# Designing a minibinder for a HicB family antitoxin

The target is a HicB family antitoxin from a type II toxin-antitoxin system of a Chloroflexota bacterium.

Target sequence, possibly one domain of the protein: MADMIGTTSSRPKVGHERKTYRVEAERDGRWWVASMAEIKGAHTQARRLDQLELMARDVISLMLDVPEDSFDIDIHASLPEDVEDLAARTREARSRADASADEANEFTREAVPRLLAKGLPVRDVAVILGLSFQRVSQLARSLQPNHA

Starting binder, 67 residues: DEDDEEREENLKKIKKLAEKLKKRYKADPEMTIEELVGGLRRFAKGKLGESAESVIEELDELIEELQ

The two are predicted to dock like this:
Amino acid sequence: MADMIGTTSSRPKVGHERKTYRVEAERDGRWWVASMAEIKGAHTQARRLDQLELMARDVISLMLDVPEDSFDIDIHASLPEDVEDLAARTREARSRADASADEANEFTREAVPRLLAKGLPVRDVAVILGLSFQRVSQLARSLQPNHA
Amino acid sequence: DEDDEEREENLKKIKKLAEKLKKRYKADPEMTIEELVGGLRRFAKGKLGESAESVIEELDELIEELQ
């Protein structure tokens, strides 16, 4: 049954598209101090970056008069110059590694059942794909439909 | 005048933030009073500059009621 009536269109969440606000964090003693260039006069601080996200969320919600859960926050922590480039390169390298791992997992989930369907033993599938026998066995069991 | 009106609006925002943080303090077991006061102080300094200290001192009692 298709709901062709827009009676639920009065819900406010439709009129507030989700935005991501950039928060710049700098060390000042034992504090991370937040500033938000997109929101004039919006500053706060916290001892940890996860707490800073919570403090910044309250400030943004107040300053823009929007619900606390209607937006995302992207914290960029400034570091001493001698380590900032290394930290950035580390984050990029780790991000690329994670993406490659995700891709490998996607291919593995496709390849294992196809190779098994060709009649290959689990151990041979493991050798061919460069996986442990245990991982191939686990995938084979988790990809089986319920035996109903 | 304009400066007085801007200061009054800033004080209003500082008080509103204090109330929001008070509610968060009650809801979040990892939030400490030091975190609340620190965050509020930084916000107030951004809005009022050097005169923020007297305003924060007036709000300390409100925040300490959470203890």

The site on the target includes a helical face, where hydrophobic Leu54, Met55, Val59, Leu62 and Met63 surround acidic Asp58. Target strands contribute Asp28, Val33, His43, Thr44 and Gln45, and its loops add the charges of Arg47, Arg48 and Glu68. The binder meets this surface with two helices and the loop between them.

Every structure and binding outcome here is computed, and none is measured. Each design is made from the best design so far and compared with it. Residues belong to the binder unless identified as the target's.

## Design 1: Lys20Asn

Lys20, in the first helix, lies against target Asp58 and Leu62 and forms a salt bridge with target Glu68. Is Lys20Asn predicted to give the target a stronger partner?

Prediction: No, a roughly equivalent one, so lysine stays. The shorter asparagine only grazes target Asp58 and Leu62 and loses the bridge, which suggests that this charge pair contributes little.

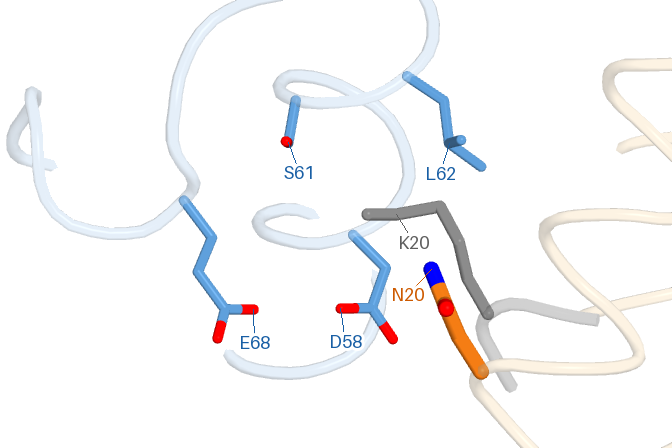
Lys20Asn beside target Asp58, Ser61, Leu62 and Glu68, with the old side chain gray, the new one orange and target residues blue. In every panel, a dashed line is a polar contact in that particular model; the text counts only contacts that most of the models share.

## Design 2: Gly39Tyr

Gly39, in the second helix, makes a backbone hydrogen bond to target Thr44. Is Gly39Tyr modelled as a stronger or weaker binder?

Prediction: Much weaker. No reliable bound arrangement emerges. Glycine lets a helix approach a surface very closely, and there is probably no room for a ring.

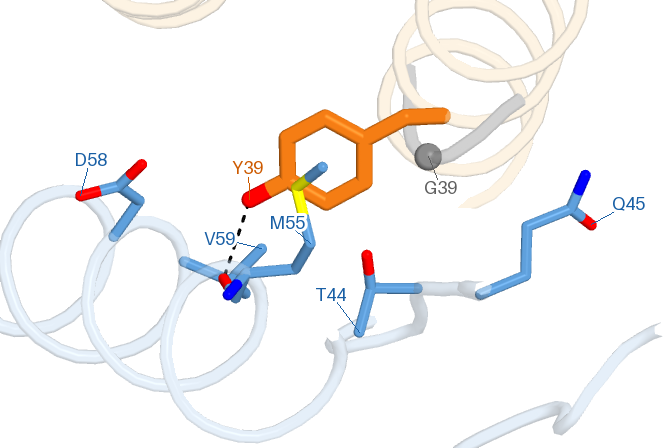
Gly39Tyr with target Thr44, Gln45, Met55, Asp58 and Val59.

## Design 3: Arg42His

Arg42 lies across target Val33, His43, Thr44 and Gln45, hydrogen bonds to the last, and forms a salt bridge with target Asp28. If only gains in predicted binding count, does Arg42His qualify?

Prediction: It doesn't; binding goes down. Histidine keeps the packing and hydrogen bond but is short and mostly uncharged. The missing salt bridge is the likely cost.

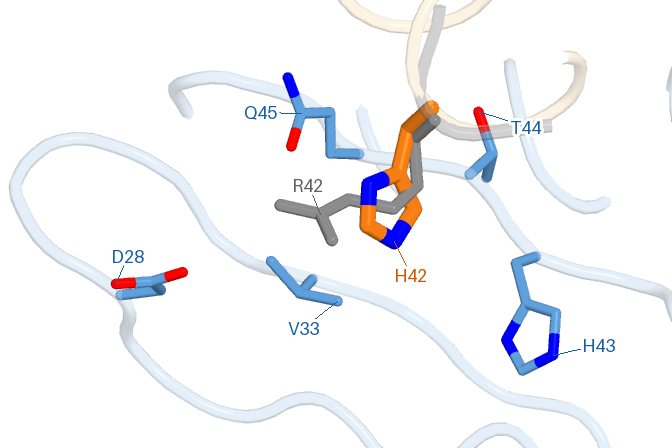
Arg42His with target Asp28, Val33, His43, Thr44 and Gln45.

## Design 4: Phe43Tyr

Phe43 rests on target Val59, Leu62 and Met63. Should we expect Phe43Tyr to improve binding, or to be a liability?

Prediction: It's a liability. Tyrosine keeps target Val59 and Met63 but loses Leu62, and binder Glu34 loses its bridge to target Arg47. A polar hydroxyl may sit poorly on this hydrophobic patch.

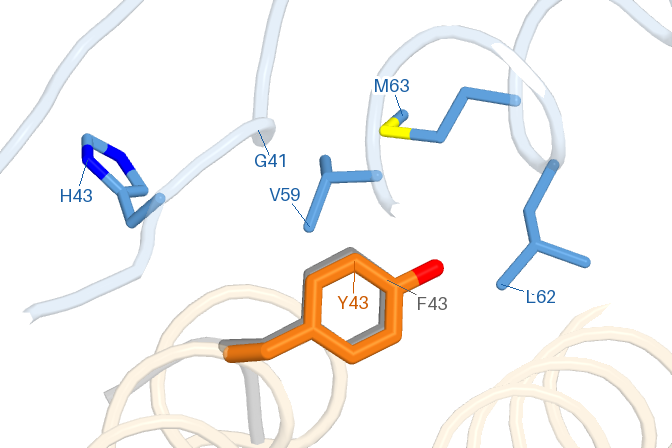
Phe43Tyr near target His43, Val59, Leu62 and Met63.

## Design 5: Arg42Trp

Arg42 both covers the target's strands and pairs with its Asp28. Is Arg42Trp predicted to bind less or more avidly?

Prediction: Less avidly. Tryptophan covers the same residues and hydrogen bonds to target Gln45, but the salt bridge disappears, as does Gly38's backbone bond to that glutamine. As with histidine, packing apparently cannot substitute for charge.

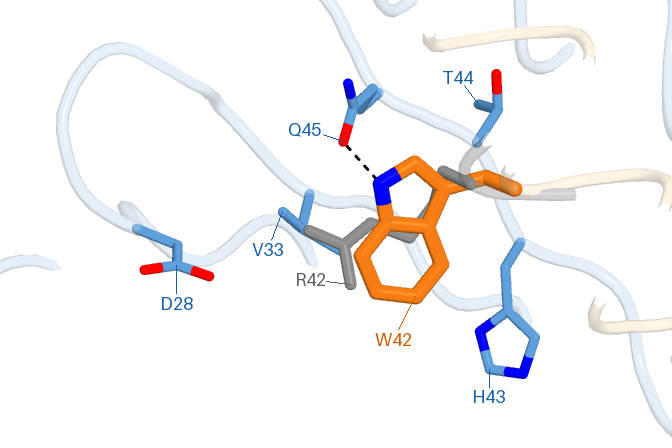
Arg42Trp with target Asp28, Val33, His43, Thr44 and Gln45.

## Design 6: Met31Phe + Glu35Tyr

Met31, in the loop, touches target Met55, while Glu35, in the second helix, touches target Arg47. Can Met31Phe + Glu35Tyr be regarded as beneficial for modelled engagement?

Prediction: No, it is highly detrimental. The binder cannot be placed with confidence. Two new rings may crowd the interface, but this design alone cannot separate their effects.

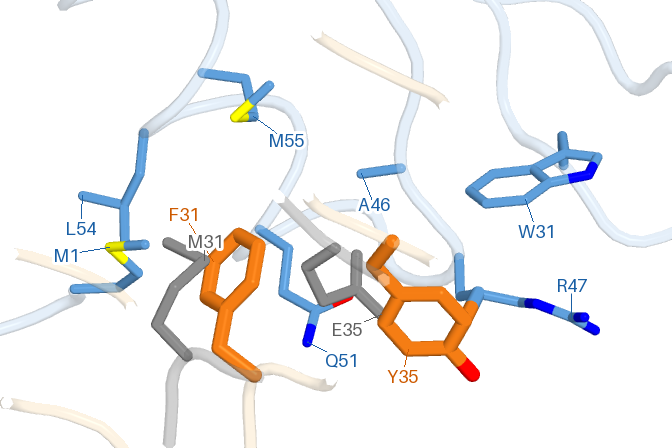
Met31Phe + Glu35Tyr near target Trp31, Arg47, Gln51 and Met55.

## Design 7: Leu17Arg + Gly38Ala

Leu17, in the first helix, contacts target Asp58, Val59 and Leu62, and Gly38's backbone bonds to target Gln45. Is Leu17Arg + Gly38Ala expected to make a stronger partner?

Prediction: No, a far weaker one, without a dependable bound structure. Burying a charge at 17 or adding a methyl group at a close approach could each be responsible.

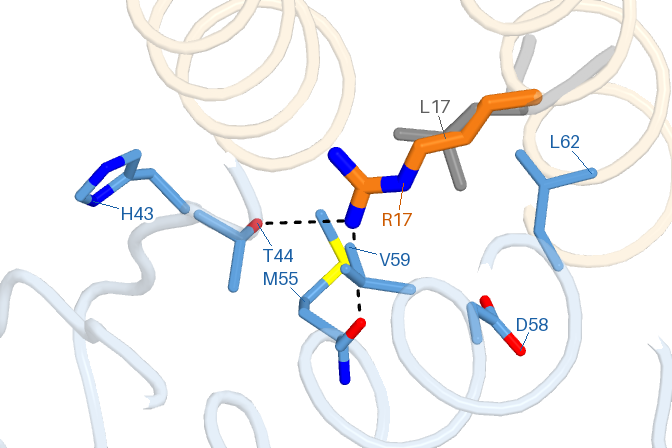
Leu17Arg with target Met55, Asp58, Val59 and Leu62.

## Design 8: Met31Phe

Met31 offers a flexible hydrophobic side chain to target Met55. Is Met31Phe alone predicted to be a stronger or weaker binder?

Prediction: Stronger, and it becomes the best design so far. Phenylalanine touches the same target methionine, so the contacts do not explain the gain, though a rigid ring may fit it more snugly. The loss in design 6 now points to Glu35Tyr, alone or in combination.

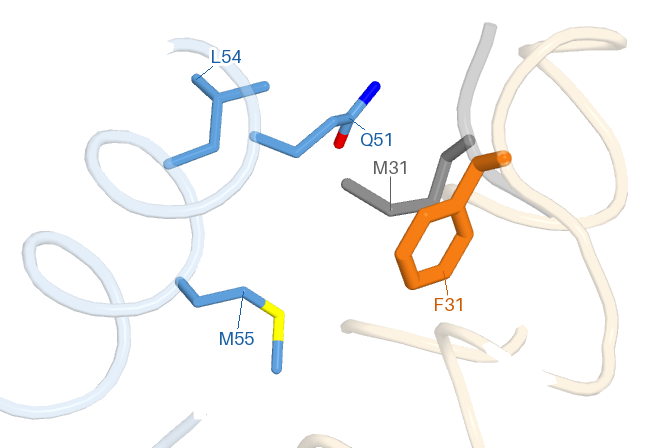
Met31Phe beside target Gln51, Leu54 and Met55.

## Design 9: Glu35Arg + Leu40Gln

Glu35 lies against target Arg47, and Leu40 just brushes target Met55. Does Glu35Arg + Leu40Gln qualify as a gain in predicted binding?

Prediction: It doesn't; binding falls steeply, and no convincing complex forms. Arg35 may repel target Arg47, while polar Gln40 may disturb the binder's own hydrophobic packing. Neither effect is isolated.

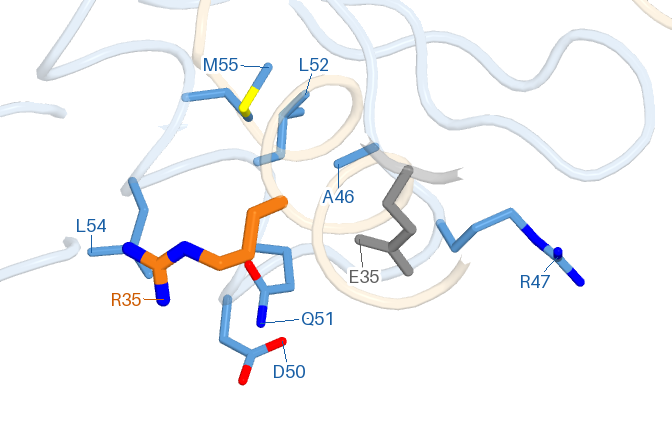
Glu35Arg, overlaid on the earlier design's pose, near target Arg47, Asp50, Gln51 and Met55.

## Design 10: Lys16Leu + Gly46Ala

Lys16 rests on target Leu62, and Gly46 skims target Gly41 and His43. Does Lys16Leu + Gly46Ala improve computed binding, or is it a liability?

Prediction: It's a liability. Leu16 keeps its contact, Ala46 meets target His43, and Phe31 gains packing, but Lys47 leaves target Met63. The added contacts bring no net benefit, and the cause is unclear.

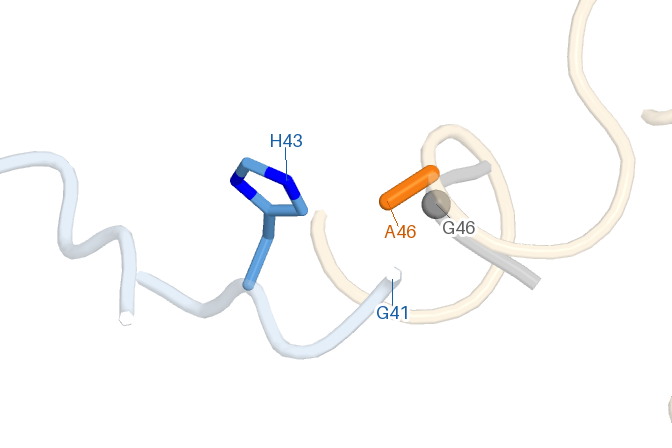
Gly46Ala beside target Gly41 and His43.

## Design 11: Lys20Arg + Arg24Leu

Lys20 now bridges to target Asp58 and Glu68. One turn along, Arg24 touches target Leu54 and also bridges to target Asp58. Is Lys20Arg + Arg24Leu modelled to bind less or more avidly?

Prediction: Far less avidly. Arg20 hydrogen bonds to target Ser61 and the backbone of target Asp58, and Leu24 retains target Leu54. Neither position makes a salt bridge, which plausibly leaves the aspartate's charge poorly compensated.

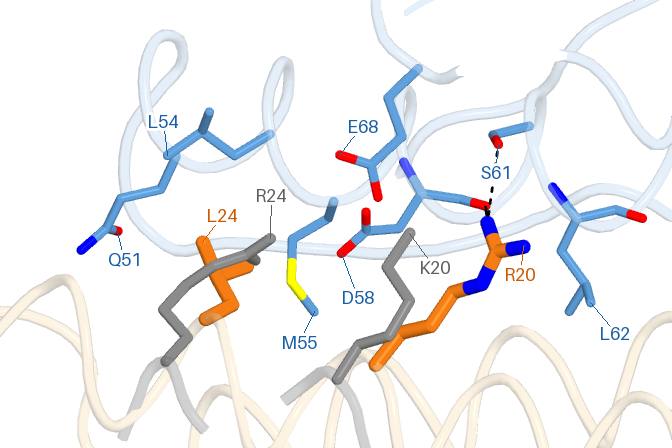
Lys20Arg + Arg24Leu with target Leu54, Asp58, Ser61, Leu62 and Glu68.

## Design 12: Leu17Glu

In the best design so far, Leu17 makes only light contact with target Asp58, Val59 and Leu62. Can Leu17Glu be expected to benefit engagement?

Prediction: No, it is severely detrimental, leaving the binder's placement uncertain. Glutamate would put a negative charge beside an acid and two hydrophobic residues. Even a lightly touching position may need to stay nonpolar.

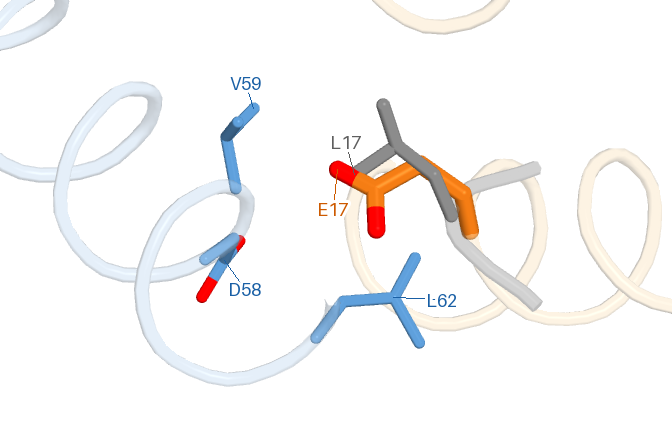
Leu17Glu near target Asp58, Val59 and Leu62.

## Design 13: Lys13Val + Arg24Gln

Lys13 touches target Met63, while Arg24 contacts target Leu54 and pairs with target Asp58. Does Lys13Val + Arg24Gln give a stronger predicted partner?

Prediction: No, a much weaker one. Val13 shifts to target Leu62, and Gln24 keeps its packing but loses the bridge. This echoes design 11 and suggests that Arg24's charge matters, although both designs carry a second replacement.

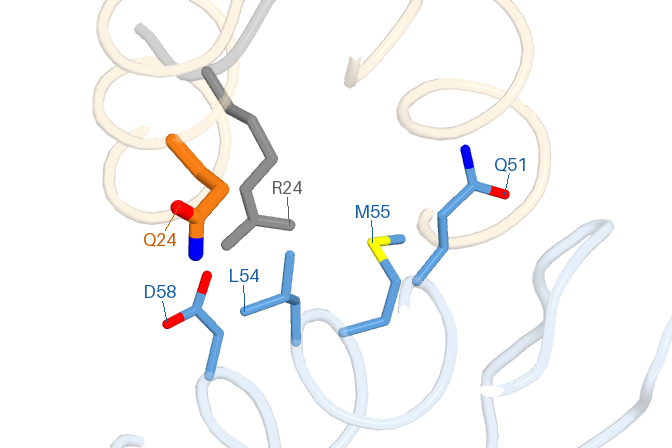
Arg24Gln with target Gln51, Leu54, Met55 and Asp58.

## Design 14: Lys20Arg + Glu35Asp

Lys20 pairs with target Asp58 and Glu68, and Glu35 touches target Arg47 without a salt bridge. Is Lys20Arg + Glu35Asp computed to be a stronger or weaker binder?

Prediction: Stronger, and both replacements are carried forward. Arg20 keeps both bridges, adding a hydrogen bond to target Ser61 and packing against target Leu62. Asp35 bridges to target Arg47 and hydrogen bonds to target Gln51, while Thr32 gains a bond to target Arg47. The shorter acid seems to position its charge better, but either replacement could contribute.

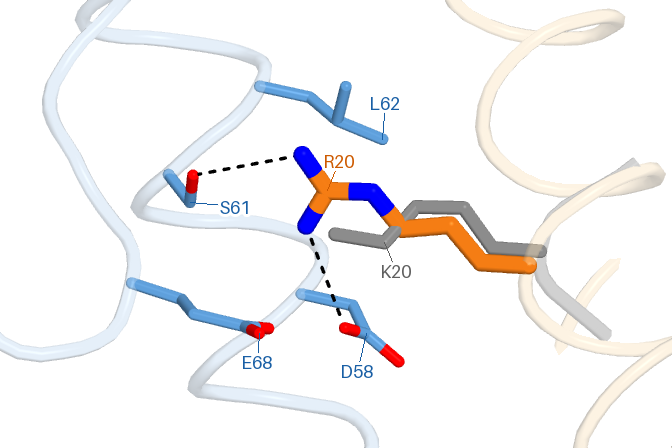
Lys20Arg beside target Asp58, Ser61, Leu62 and Glu68.

## Design 15: Phe43Tyr

Phe43 now sits on target Val59 and Met63 and shares a backbone-to-backbone hydrogen bond with target His43. In this setting, does Phe43Tyr qualify as a predicted improvement?

Prediction: It doesn't; binding goes down. Tyrosine keeps the packing but loses the backbone bond. The same outcome in two backgrounds strengthens the inference that the hydroxyl is unwelcome.

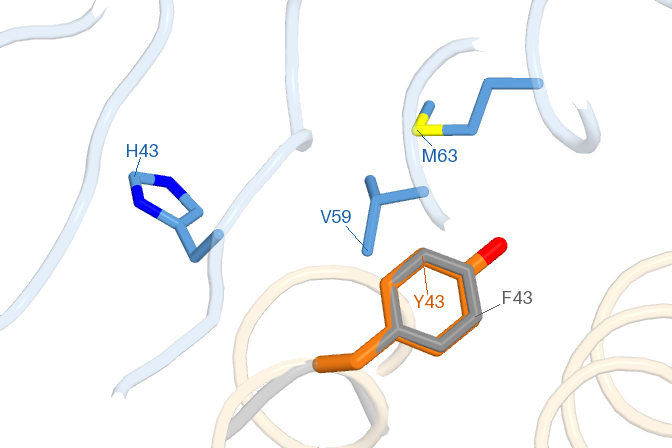
Phe43Tyr with target His43, Val59 and Met63.

## Design 16: Arg20Trp + Arg24Val

Both arginines bridge to target Asp58, and Arg20 also reaches target Ser61, Leu62 and Glu68. Does Arg20Trp + Arg24Val improve modelled binding, or is it a liability?

Prediction: It's a serious liability, with no trustworthy bound arrangement. Removing both positive charges probably strands the target's aspartate. Tryptophan's bulk and valine's low helix propensity may add to the cost.

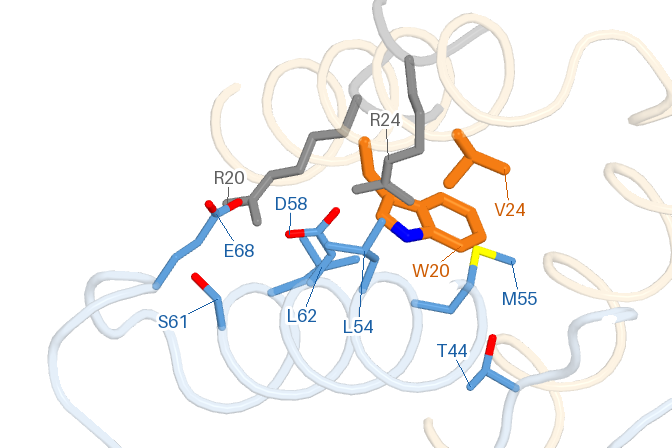
Arg20Trp + Arg24Val near target Leu54, Asp58, Ser61, Leu62 and Glu68.

## Design 17: Arg20Met

Arg20's polar partners are target Asp58, Ser61 and Glu68. Is Arg20Met expected to bind less or more avidly?

Prediction: About equally avidly, so arginine stays. Methionine merely leans on target Asp58, while Leu17 gains target Val59 and Phe43 gains target Leu62. As in design 1, charge at 20 seems dispensable with Arg24 present, which hints that Asp35 drives the gain in design 14.

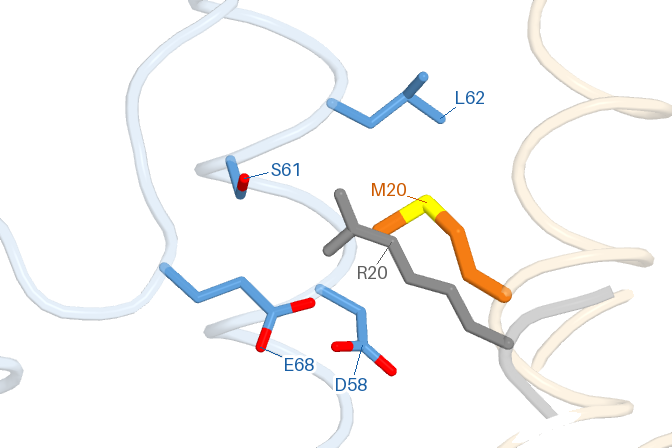
Arg20Met with target Asp58, Ser61, Leu62 and Glu68.

## Design 18: Asp35Asn

Asp35 bridges to target Arg47 and hydrogen bonds to target Gln51. Can Asp35Asn be regarded as beneficial for predicted engagement?

Prediction: No, it is strongly detrimental. Asparagine bonds to target Gln51 and the backbone of target Arg47, but the salt bridge and Thr32's hydrogen bond vanish. Because the two side chains are nearly the same size, the negative charge is probably what counts.

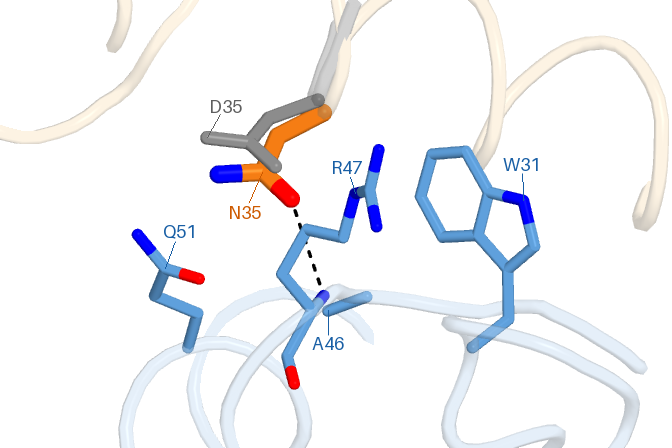
Asp35Asn beside target Trp31, Ala46, Arg47 and Gln51.

## Design 19: Lys47Leu

Lys47, in the second helix, lies against target Met63. Is Lys47Leu predicted to give the target a stronger partner?

Prediction: Yes, a stronger partner, and the replacement is kept. Leucine touches the same methionine, so no new contact explains the gain. It probably covers that hydrophobic side chain without the cost of holding a charge nearby.

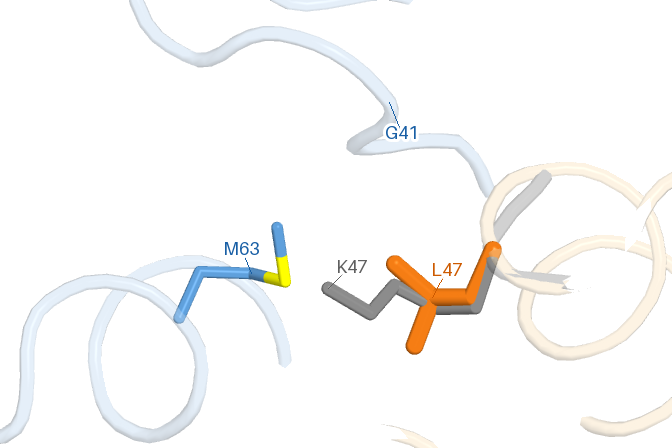
Lys47Leu near target Gly41 and Met63.

## What this target wants from a binder

Design 19 is the best overall, carrying Lys20Arg + Met31Phe + Glu35Asp + Lys47Leu. It is predicted to bind far better than the start, with a confidently modelled interface.

Final sequence: DEDDEEREENLKKIKKLAERLKKRYKADPEFTIEDLVGGLRRFAKGLLGESAESVIEELDELIEELQ

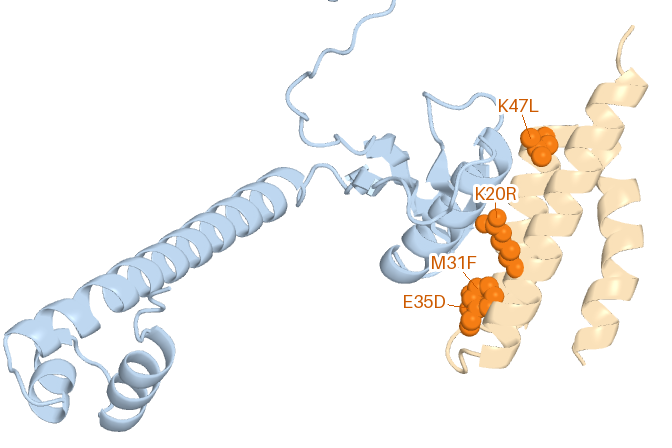
The whole final complex, with the target pale blue, the binder pale orange and side chains that differ from the start as orange spheres.

Against the target's helical face, the predictions favor hydrophobic side chains: Phe31 on target Met55, Phe43 on target Val59 and Met63, Leu47 on target Met63, and Leu17 beside target Leu62. They disfavor a hydroxyl on the ring at 43 and a charge at 17.

They also favor specific charge pairs: Asp35 with target Arg47, Arg42 with target Asp28, and probably Arg24 with target Asp58, though that arginine is never replaced alone. Position 20 is more tolerant, accepting asparagine or methionine with little predicted change.

Where the second helix bonds through its backbone to the target's strand, the predictions favor glycine at 39 and, less certainly, at 38. They argue against adding bulk at this close approach, and against trading the charges at 24, 35 or 42 for neutral side chains, even ones that preserve the packing.